# Side-chain replacements in a minibinder against a phage tail completion protein

A binder for this site must cover nonpolar side chains while accommodating the charged groups and backbone atoms around them. The target, a tail completion protein from an uncultured Caudovirales phage (possibly one domain of it), presents an acidic helix beside a short strand and its flanking loops. All structures and binding effects described here are computed predictions, and none has been measured.

Target sequence: MVPSTIRAEIIENLSTIADLHPFEFEPDIVVAPACIVGMLTVDYNSAMGNKHEATVPVTLVVKRISNRAGQKALDGYLASTGATSVKAAIESDPTLDGNIDALIVESATPGLYESGGISYLAYRFNVKLYA

Starting 94-residue binder: GRMDKKDAKKLVKEVKKNKKRGRRFTVKLDGKTYDAELVNYTKFDDDDNPYYAGTTKLRYKKDGEDRLMLVTAVFNDDDDDVQAHIQFNRPARR

Predicted complex (target, then binder):
Amino acid sequence: MVPSTIRAEIIENLSTIADLHPFEFEPDIVVAPACIVGMLTVDYNSAMGNKHEATVPVTLVVKRISNRAGQKALDGYLASTGATSVKAAIESDPTLDGNIDALIVESATPGLYESGGISYLAYRFNVKLYA
Amino acid sequence: GRMDKKDAKKLVKEVKKNKKRGRRFTVKLDGKTYDAELVNYTKFDDDDNPYYAGTTKLRYKKDGEDRLMLVTAVFNDDDDDVQAHIQFNRPARR
């Protein structure tokens, strides 16, 4: 399991979503909407012997919603299917070009993301990886 | 990693000319010619200080291998605050 390769593959999957900019690390200037692919948490002691598991957080950052169009856009990112679904994009190549056995996006949890004195609405997608 | 500022400005110049998802162009960076596709172009809608982002797929060959570099350029109207962030540079998918 090569963490940098996994992050790059997830970023490429996310790049298929229109108007959403994926990042490998937190950018100096936040461009919302964006997805930031975080660091892997690797579990070396998985129950399947030499099989490893990992999680990687993918943080969707959007502007605070002030109108119906903004709510609709956010609902689209959070949906389980559709052209703007973050889950569907990540899972569109669930072996990450053959680098892992499978992945699944388990959850999306709301929060706040602060940068440069500005608060953004954020959702953390928990991505489970089986290698 | 961050792209050299001279090359970042060259990329941004082409991004501005091609500011629509799916547009294809070529760009010469550090003496190498890339086949580029603009994947996403977004105006960061801030009332007084608009910034823009363009995510570009850059394809090139190295030692016979097809390679893909994904770069997000962030810039303002005056081009005096230009950054280009290399998200990855790796062998292209088959």
């Amino acid at each position: 399991m090569v963490p940098s390769t996994i992050r790059a593959e997830i970023i490429e999957n996310l790049s298929t979503i229109a108007d959403l900019h994926p990042f490998e690390f937190e950018p100096d200037i936040v461009v919302a909407p964006a997805c930031i692919v975080g660091m892997l948490t690797v579990d070396y002691n998985s129950a399947m012997g030499n099989k490893h598991e990992a999680t990687v957080p993918v943080t969707l950052v959007v502007k605070r919603i002030s109108n119906r169009a903004g709510q609709k856009a956010l609902d689209g990112y959070l949906a389980s299917t559709g052209a703007t679904s973050v889950k569907a994009a990540i899972e569109s190549d669930p072996t990450l070009d053959g680098n892992i056995d499978a992945l699944i996006v388990e959850s999306a949890t709301p929060g706040l993301y602060e940068s440069g004195g500005i608060s953004y609405l954020a959702y953390r997608f928990n991505v489970k990886l089986y290698a | 990693g961050r792209m050299d500022k001279k090359d970042a400005k060259k990329l941004v110049k082409e991004v501005k000319k091609n500011k629509k998802r799916g547009r294809r162009f070529t760009v010469k960076l550090d003496g190498k010619t890339y086949d580029a596709e603009l994947v996403n172009y977004t105006k960061f809608d801030d009332d007084d200080n608009p910034y823009y982002a363009g995510t570009t797929k850059l394809r090139y060959k190295k030692d016979g291998e097809d390679r893909l570099m994904l770069v997000t350029a962030v810039f303002n109207d005056d081009d005096d605050d230009v950054q280009a962030h290399i998200q990855f540079n790796r062998p292209a998918r088959r």

Every replacement is in the binder, and each trial is built on and compared with the best design so far.

## Trial 1: Arg21Tyr, Asp45Asn and Gln87Val

Binder loop residues Arg21 and Asp45 rest against target Ala18 and graze target Lys63, respectively. Gln87, on strand 5, meets target Phe23 and hydrogen-bonds to the Glu24 backbone. The predicted effect is negative. No reliable binding arrangement emerges, so no single replacement can be blamed.

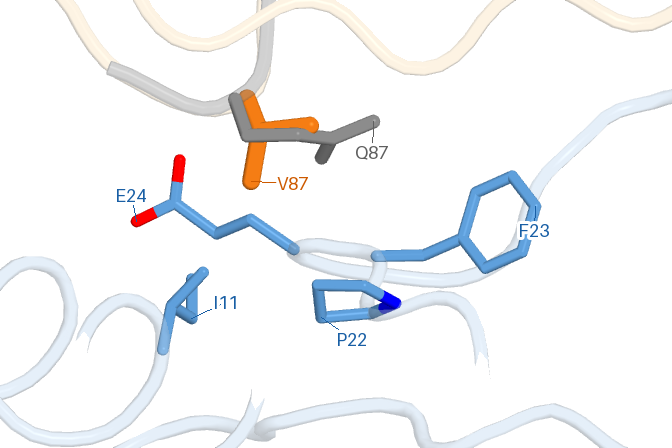
Gln87Val near target Phe23 and Glu24, with the old side chain gray, the new one orange and target residues blue. Each close-up shows one of several predicted models, with close polar atoms joined by dashes; only those that persist from model to model count as bonds in the text.

## Trial 2: Thr72Val

Thr72, on binder strand 4, lies against target Phe23. Replacing it has a positive predicted effect, and Val72 is carried forward. Valine touches both Pro22 and Phe23. Exchanging a hydroxyl for a methyl probably suits these nonpolar rings while preserving the side chain's shape.

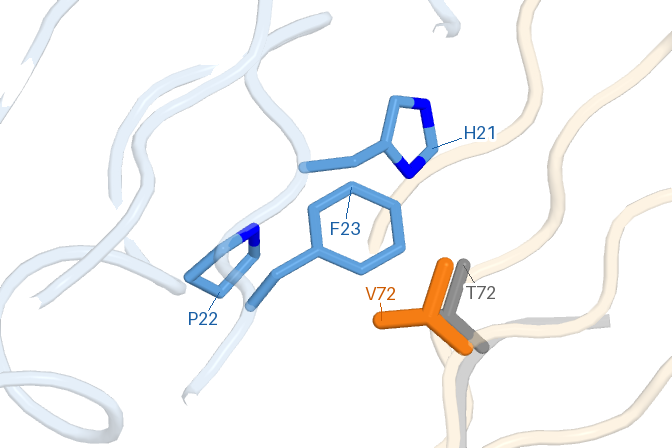
Thr72Val beside target His21, Pro22 and Phe23.

## Trial 3: Gln87Ile

In the best design so far, Gln87 contacts target Ile11 and Phe23 and bonds to the Glu24 backbone. The predicted effect is strongly negative. Isoleucine keeps both nonpolar contacts but cannot form the hydrogen bond, a likely contributor to the loss. Binder His85 gains contact with target Asp28 and Ile29, while binder Tyr51 leaves Ile29.

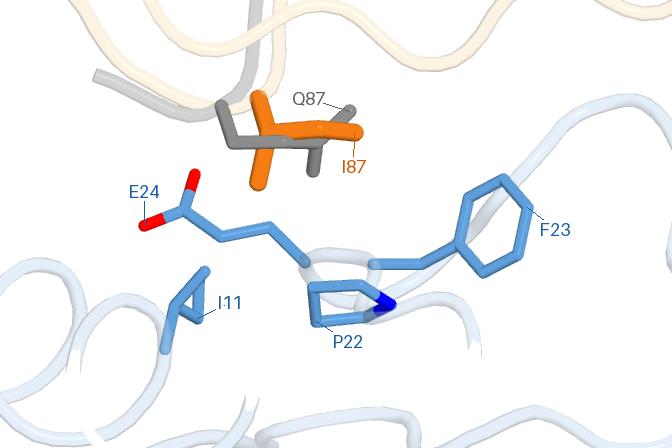
Gln87Ile with target Ile11, Phe23 and Glu24.

## Trial 4: Arg21Trp and Asp81Phe

Arg21 touches target Ala18 and hydrogen-bonds to the Thr16 backbone, while loop residue Asp81 brushes target Ile29. Together the replacements have a negative predicted effect. Phe81 settles against Ile29, but binder Val74 loses that partner and Trp21 makes no lasting contact. The new contact may simply displace an existing one.

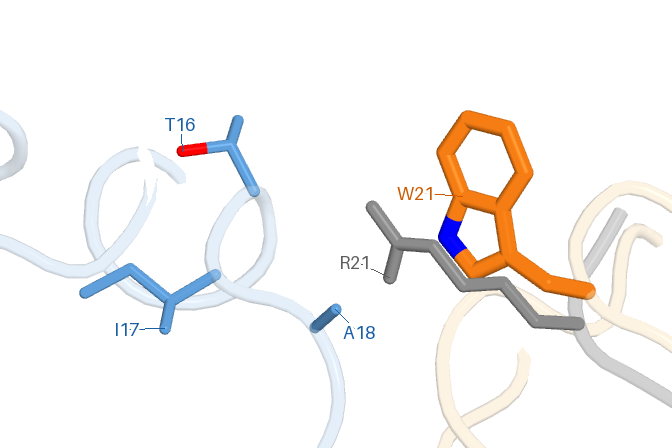
Arg21Trp near target Thr16, Ile17 and Ala18.

## Trial 5: Asn40Leu, Asp81Tyr and Gln87Leu

Asn40, on strand 2, hydrogen-bonds to the backbone of target Ile17, Asp19 and Leu20. Asp81 skims target Ile29, and Gln87 bonds to the Glu24 backbone. Here the predicted effect is strongly negative, and the binder's placement is uncertain. Neither leucine can supply an amide's hydrogen bonds, which may explain the result.

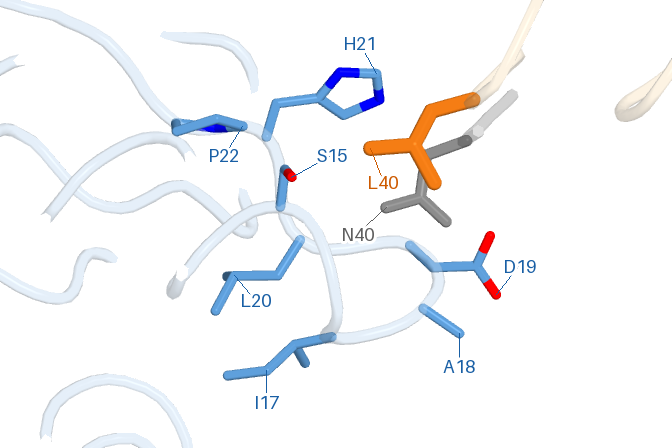
Asn40Leu beside target Ile17, Asp19 and Leu20.

## Trial 6: Phe44Leu, Val72Tyr and Gln87Met

Loop residue Phe44 touches target Val31, Val72 covers Pro22 and Phe23, and Gln87 meets Ile11, Phe23 and Glu24. The combination has a large negative predicted effect and yields no dependable complex. Crowding by tyrosine and loss of the glutamine amide are both plausible causes.

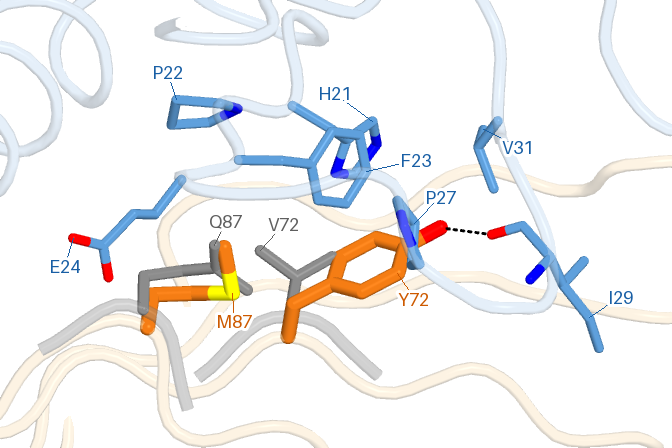
Gln87Met and Val72Tyr around target Pro22, Phe23 and Glu24.

## Trial 7: Phe88Met

Phe88, on strand 5, rests on target helix residues Ala8, Ile11 and Glu12. The predicted effect of methionine is strongly negative. It reaches Ala8 and Glu12 but misses Ile11, and contacts gained elsewhere do not compensate. A flat, rigid ring of phenylalanine's size probably fits this helix face better than a flexible chain.

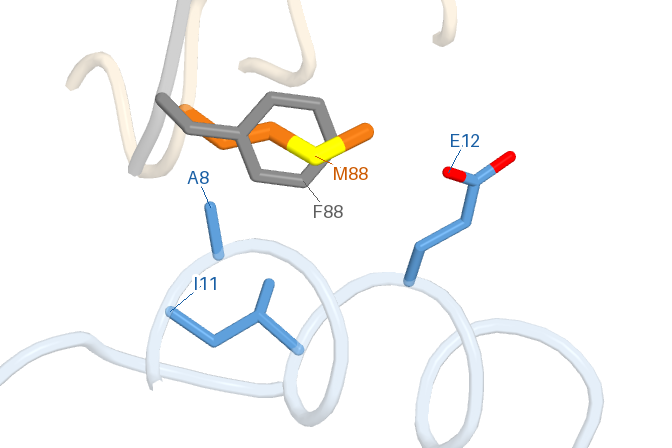
Phe88Met against target Ala8, Ile11 and Glu12.

## Trial 8: Asn40Arg

Besides its backbone hydrogen bonds, Asn40 makes close contact with target Ala18 and Asp19. This replacement alone has a strongly negative predicted effect, leaving the binder without a well-defined position. Arginine can donate hydrogen bonds, so the target loop appears to need a short amide with the appropriate geometry.

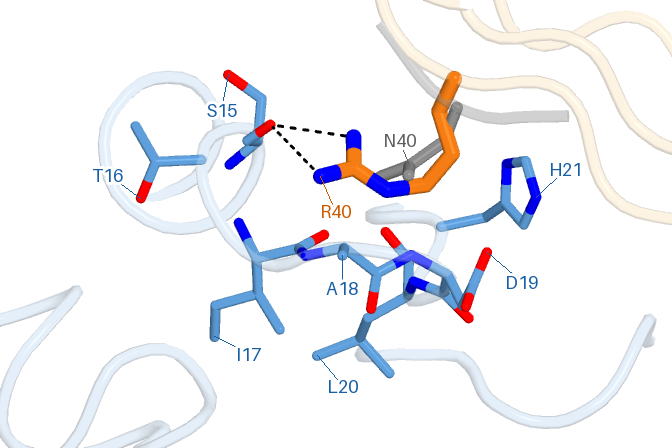
Asn40Arg near target Ile17, Ala18, Asp19 and Leu20.

## Trial 9: Arg90Tyr

Arg90, on strand 5, forms salt bridges with target Glu9 and Glu12. With tyrosine, the predicted effect is large and negative. Tyr90 touches Ala8 and hydrogen-bonds to Glu12, but both salt bridges vanish and binder Arg93 loses some helix contacts. The paired glutamates likely favor a positive charge here.

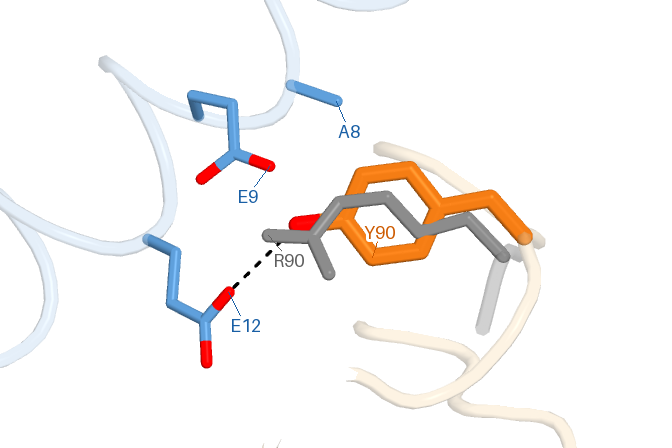
Arg90Tyr facing target Ala8, Glu9 and Glu12.

## Trial 10: Leu70Ala, Gln83Lys and Phe88Trp

Leu70, on strand 4, lightly contacts target Ile11 and Ser15. On strand 5, Gln83 grazes target Asp28 and Ile29, and Phe88 covers Ala8, Ile11 and Glu12. A strongly negative predicted effect follows, with no credible binding geometry. Tryptophan may be too bulky, although its contribution is not isolated.

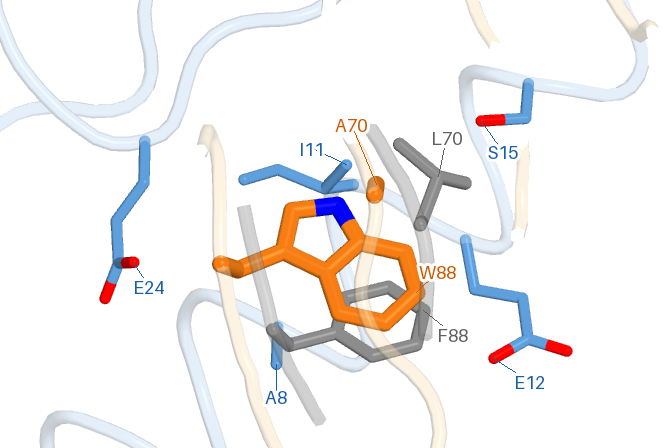
Phe88Trp and Leu70Ala near target Ala8, Ile11, Glu12 and Ser15.

## Trial 11: Arg93Pro

Arg93, in the binder's tail, forms salt bridges with target Glu9 and Glu12, hydrogen-bonds to Asn13 and touches Asp97. The predicted effect is essentially neutral, and arginine stays. Proline makes no persistent contact, while binder Phe44 and Tyr51 reach target Pro33 and Val31, respectively. The tail's contacts may count for little because it is mobile, or because Arg90 already engages both glutamates.

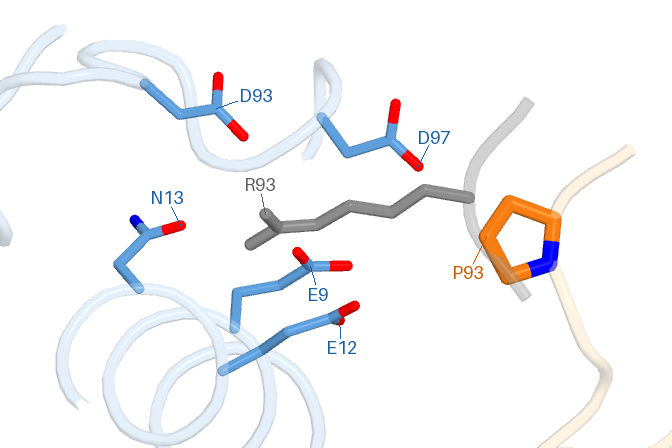
Arg93Pro near target Glu9, Glu12, Asn13 and Asp97.

## Trial 12: Thr42Ile, Tyr51His and Val74Leu

Thr42, on strand 2, hydrogen-bonds to target Asp19 and His21. Loop residue Tyr51 touches target Ile29, and Val74, on strand 4, meets Ile29 and Val31. Their joint predicted effect is strongly negative, and the complex cannot be placed reliably. Loss of the hydroxyl or a poorer fit around Ile29 could be responsible.

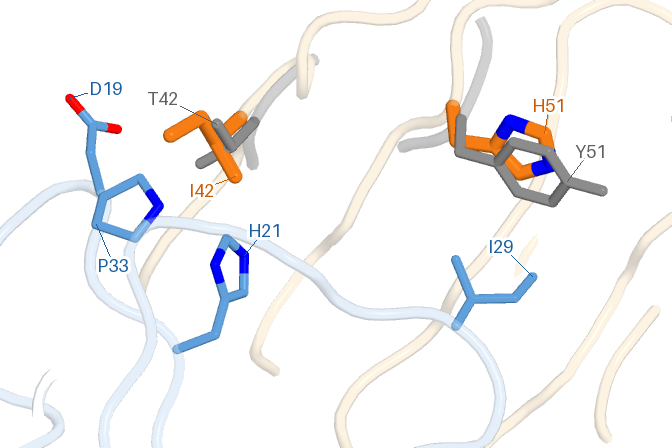
Thr42Ile and Tyr51His with target Asp19, His21, Ile29 and Pro33.

## Trial 13: Thr55Gly and Asp81Asn

Thr55, on strand 3, hydrogen-bonds to target His21, whereas Asp81 only skims Ile29. For this pair the predicted effect is strongly negative, with no trustworthy structure of the complex. Glycine removes the hydroxyl and may loosen the strand, making it the likelier cause, though it is not tried alone.

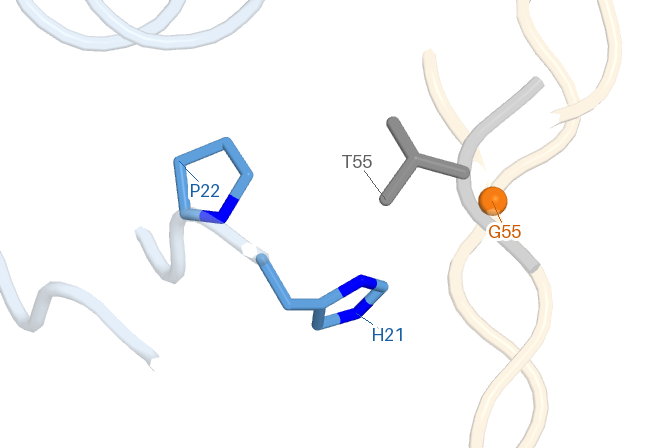
Thr55Gly beside target His21 and Pro22.

## Trial 14: Arg21Tyr and Leu68Tyr

Arg21 engages target Thr16 and Ala18, and Leu68, on strand 4, just reaches Glu12. The predicted effect is negative. Tyr68 hydrogen-bonds to Glu12, but Tyr21 loses hold of the target, and binder Arg93 gives up some helix contacts. As with tryptophan, a ring at position 21 seems unable to replace arginine's long reach, although both are tried only in combination.

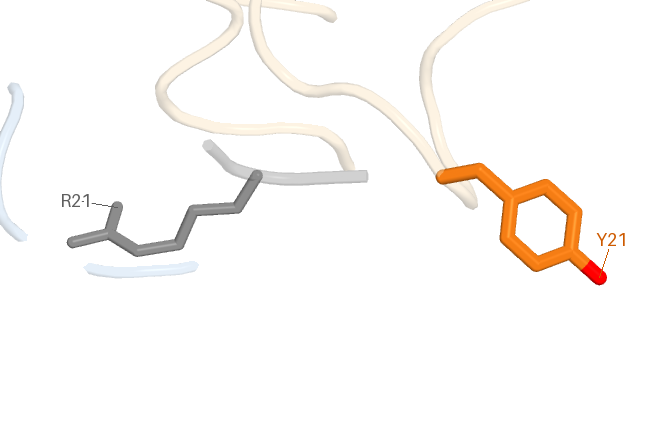
Arg21Tyr, with the old binder laid onto the new pose and no target residue close enough to draw.

## Trial 15: Phe44Thr and Ile86Asn

Phe44 lies against target Val31, and Ile86, on strand 5, has marginal contact with Glu24. The pair has a positive predicted effect, and both replacements are carried forward. Thr44 still touches Val31, while Asn86 has no consistent partner. Binder Asp45 gains a salt bridge with target Lys63, and the binder's Ala53 backbone bonds to target His21. A smaller residue may let the loop settle closer, but credit cannot be divided.

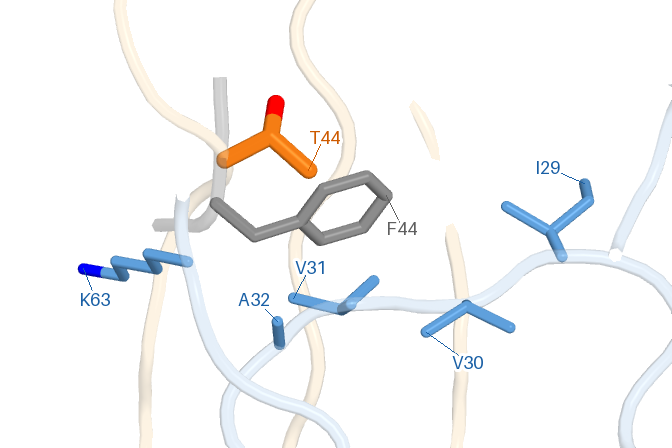
Phe44Thr near target Val31, Ala32 and Lys63.

## Trial 16: Ala53Glu and Thr55Asp

On strand 3, Ala53 fits against target His21 and Val31, and Thr55 hydrogen-bonds to His21. The predicted effect proves strongly negative, and no clear binding mode remains. Burying two carboxylates against a partly nonpolar surface on an acidic target is probably costly.

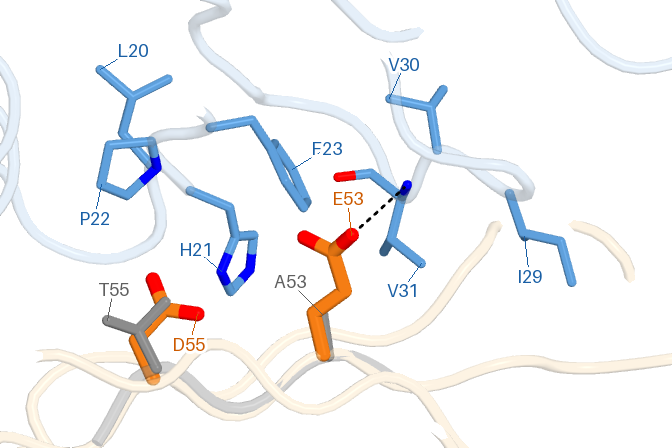
Ala53Glu and Thr55Asp around target His21, Pro22 and Val31.

## Trial 17: Lys28Thr, Gly54Ser and His85Phe

Lys28, on strand 1, has no regular target partner. Gly54, on strand 3, grazes target His21, and His85, on strand 5, touches target Phe25. The predicted effect is positive, and all three are carried forward. Thr28 and Ser54 remain peripheral, while Phe85 lies against target Asp28 and Ile29. Binder Lys57 gains a salt bridge with target Glu12 and Thr55 reaches Pro22, although binder Thr44 and Asp45 lose their contacts. Covering Ile29 with a nonpolar ring may help, but this is not isolated.

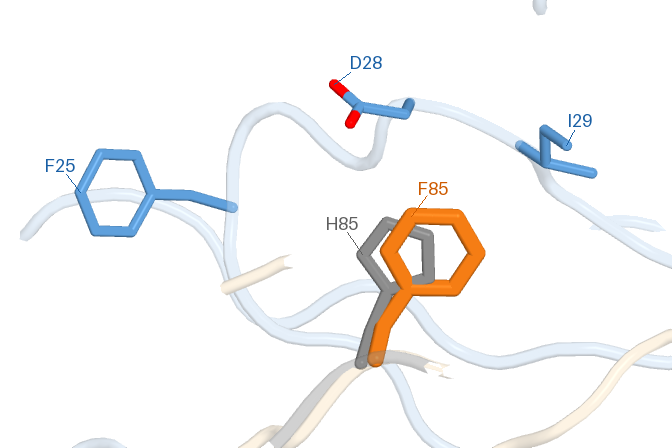
His85Phe with target Phe25, Asp28 and Ile29.

## Trial 18: Val72Thr and Gln87Tyr

Val72 now touches target Phe23, while Gln87 contacts Ile11 and Phe23 and bonds to the Glu24 backbone. Replacing both has a strongly negative predicted effect. Thr72 bonds to the Pro22 backbone, and Tyr87 preserves glutamine's contacts and adds Ala8. However, binder Gly1, Arg2 and Arg21 lose polar contacts. Keeping the Glu24 bond is evidently insufficient: the larger ring may shift the binder, and threonine reverses an earlier gain.

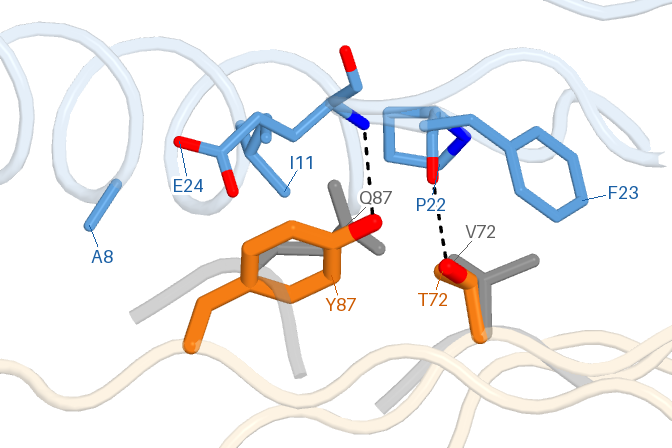
Gln87Tyr and Val72Thr near target Ile11, Pro22, Phe23 and Glu24, with the old binder laid onto the new pose.

## Trial 19: Leu68Tyr, Val74Phe and Gln87Lys

Leu68 brushes target Glu12, Val74 meets Ile29 and Val31, and Gln87 sits against Ile11, Phe23 and Glu24. The predicted effect is large and negative, and the binding geometry is unresolved. Phenylalanine may crowd its site, and lysine would bring charge to a partly nonpolar one.

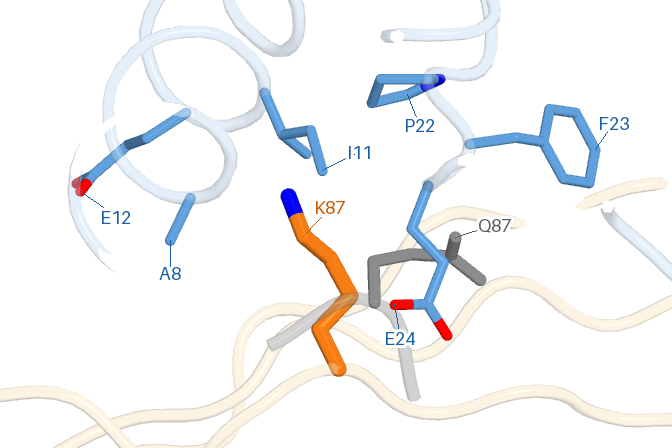
Gln87Lys near target Ile11, Phe23 and Glu24, with the variant laid onto the earlier design's pose.

## The final design and what the target favors

The best design overall comes from trial 17 and carries Lys28Thr, Phe44Thr, Gly54Ser, Thr72Val, His85Phe and Ile86Asn. Its predicted binding is far better than the starting design's, and its interface is modelled with confidence.

Final sequence: GRMDKKDAKKLVKEVKKNKKRGRRFTVTLDGKTYDAELVNYTKTDDDDNPYYASTTKLRYKKDGEDRLMLVVAVFNDDDDDVQAFNQFNRPARR

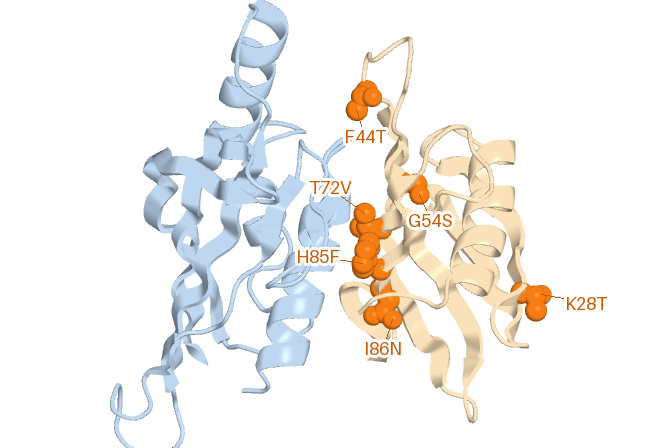
The final complex, with the target pale blue, the binder pale orange and side chains that differ from the start as orange spheres.

The predictions favor compact amides facing the target's backbone: binder Asn40 at Ile17, Asp19 and Leu20, and binder Gln87 at Glu24. On the target helix, they favor binder Phe88 over Ala8 and Ile11, and a positive Arg90 beside Glu9 and Glu12. Binder Arg93 appears dispensable despite its many contacts. Target Phe23 suits a small nonpolar partner, binder Val72.

With less certainty, because the evidence comes from combined replacements, the predictions favor binder Thr42 and Thr55 at target His21, and small Ala53 and Val74 plus aromatic Phe85 around target Ile29 and Val31. They disfavor replacing either amide, enlarging the central valines, burying acids on strand 3 and exchanging binder Arg21 for a ring.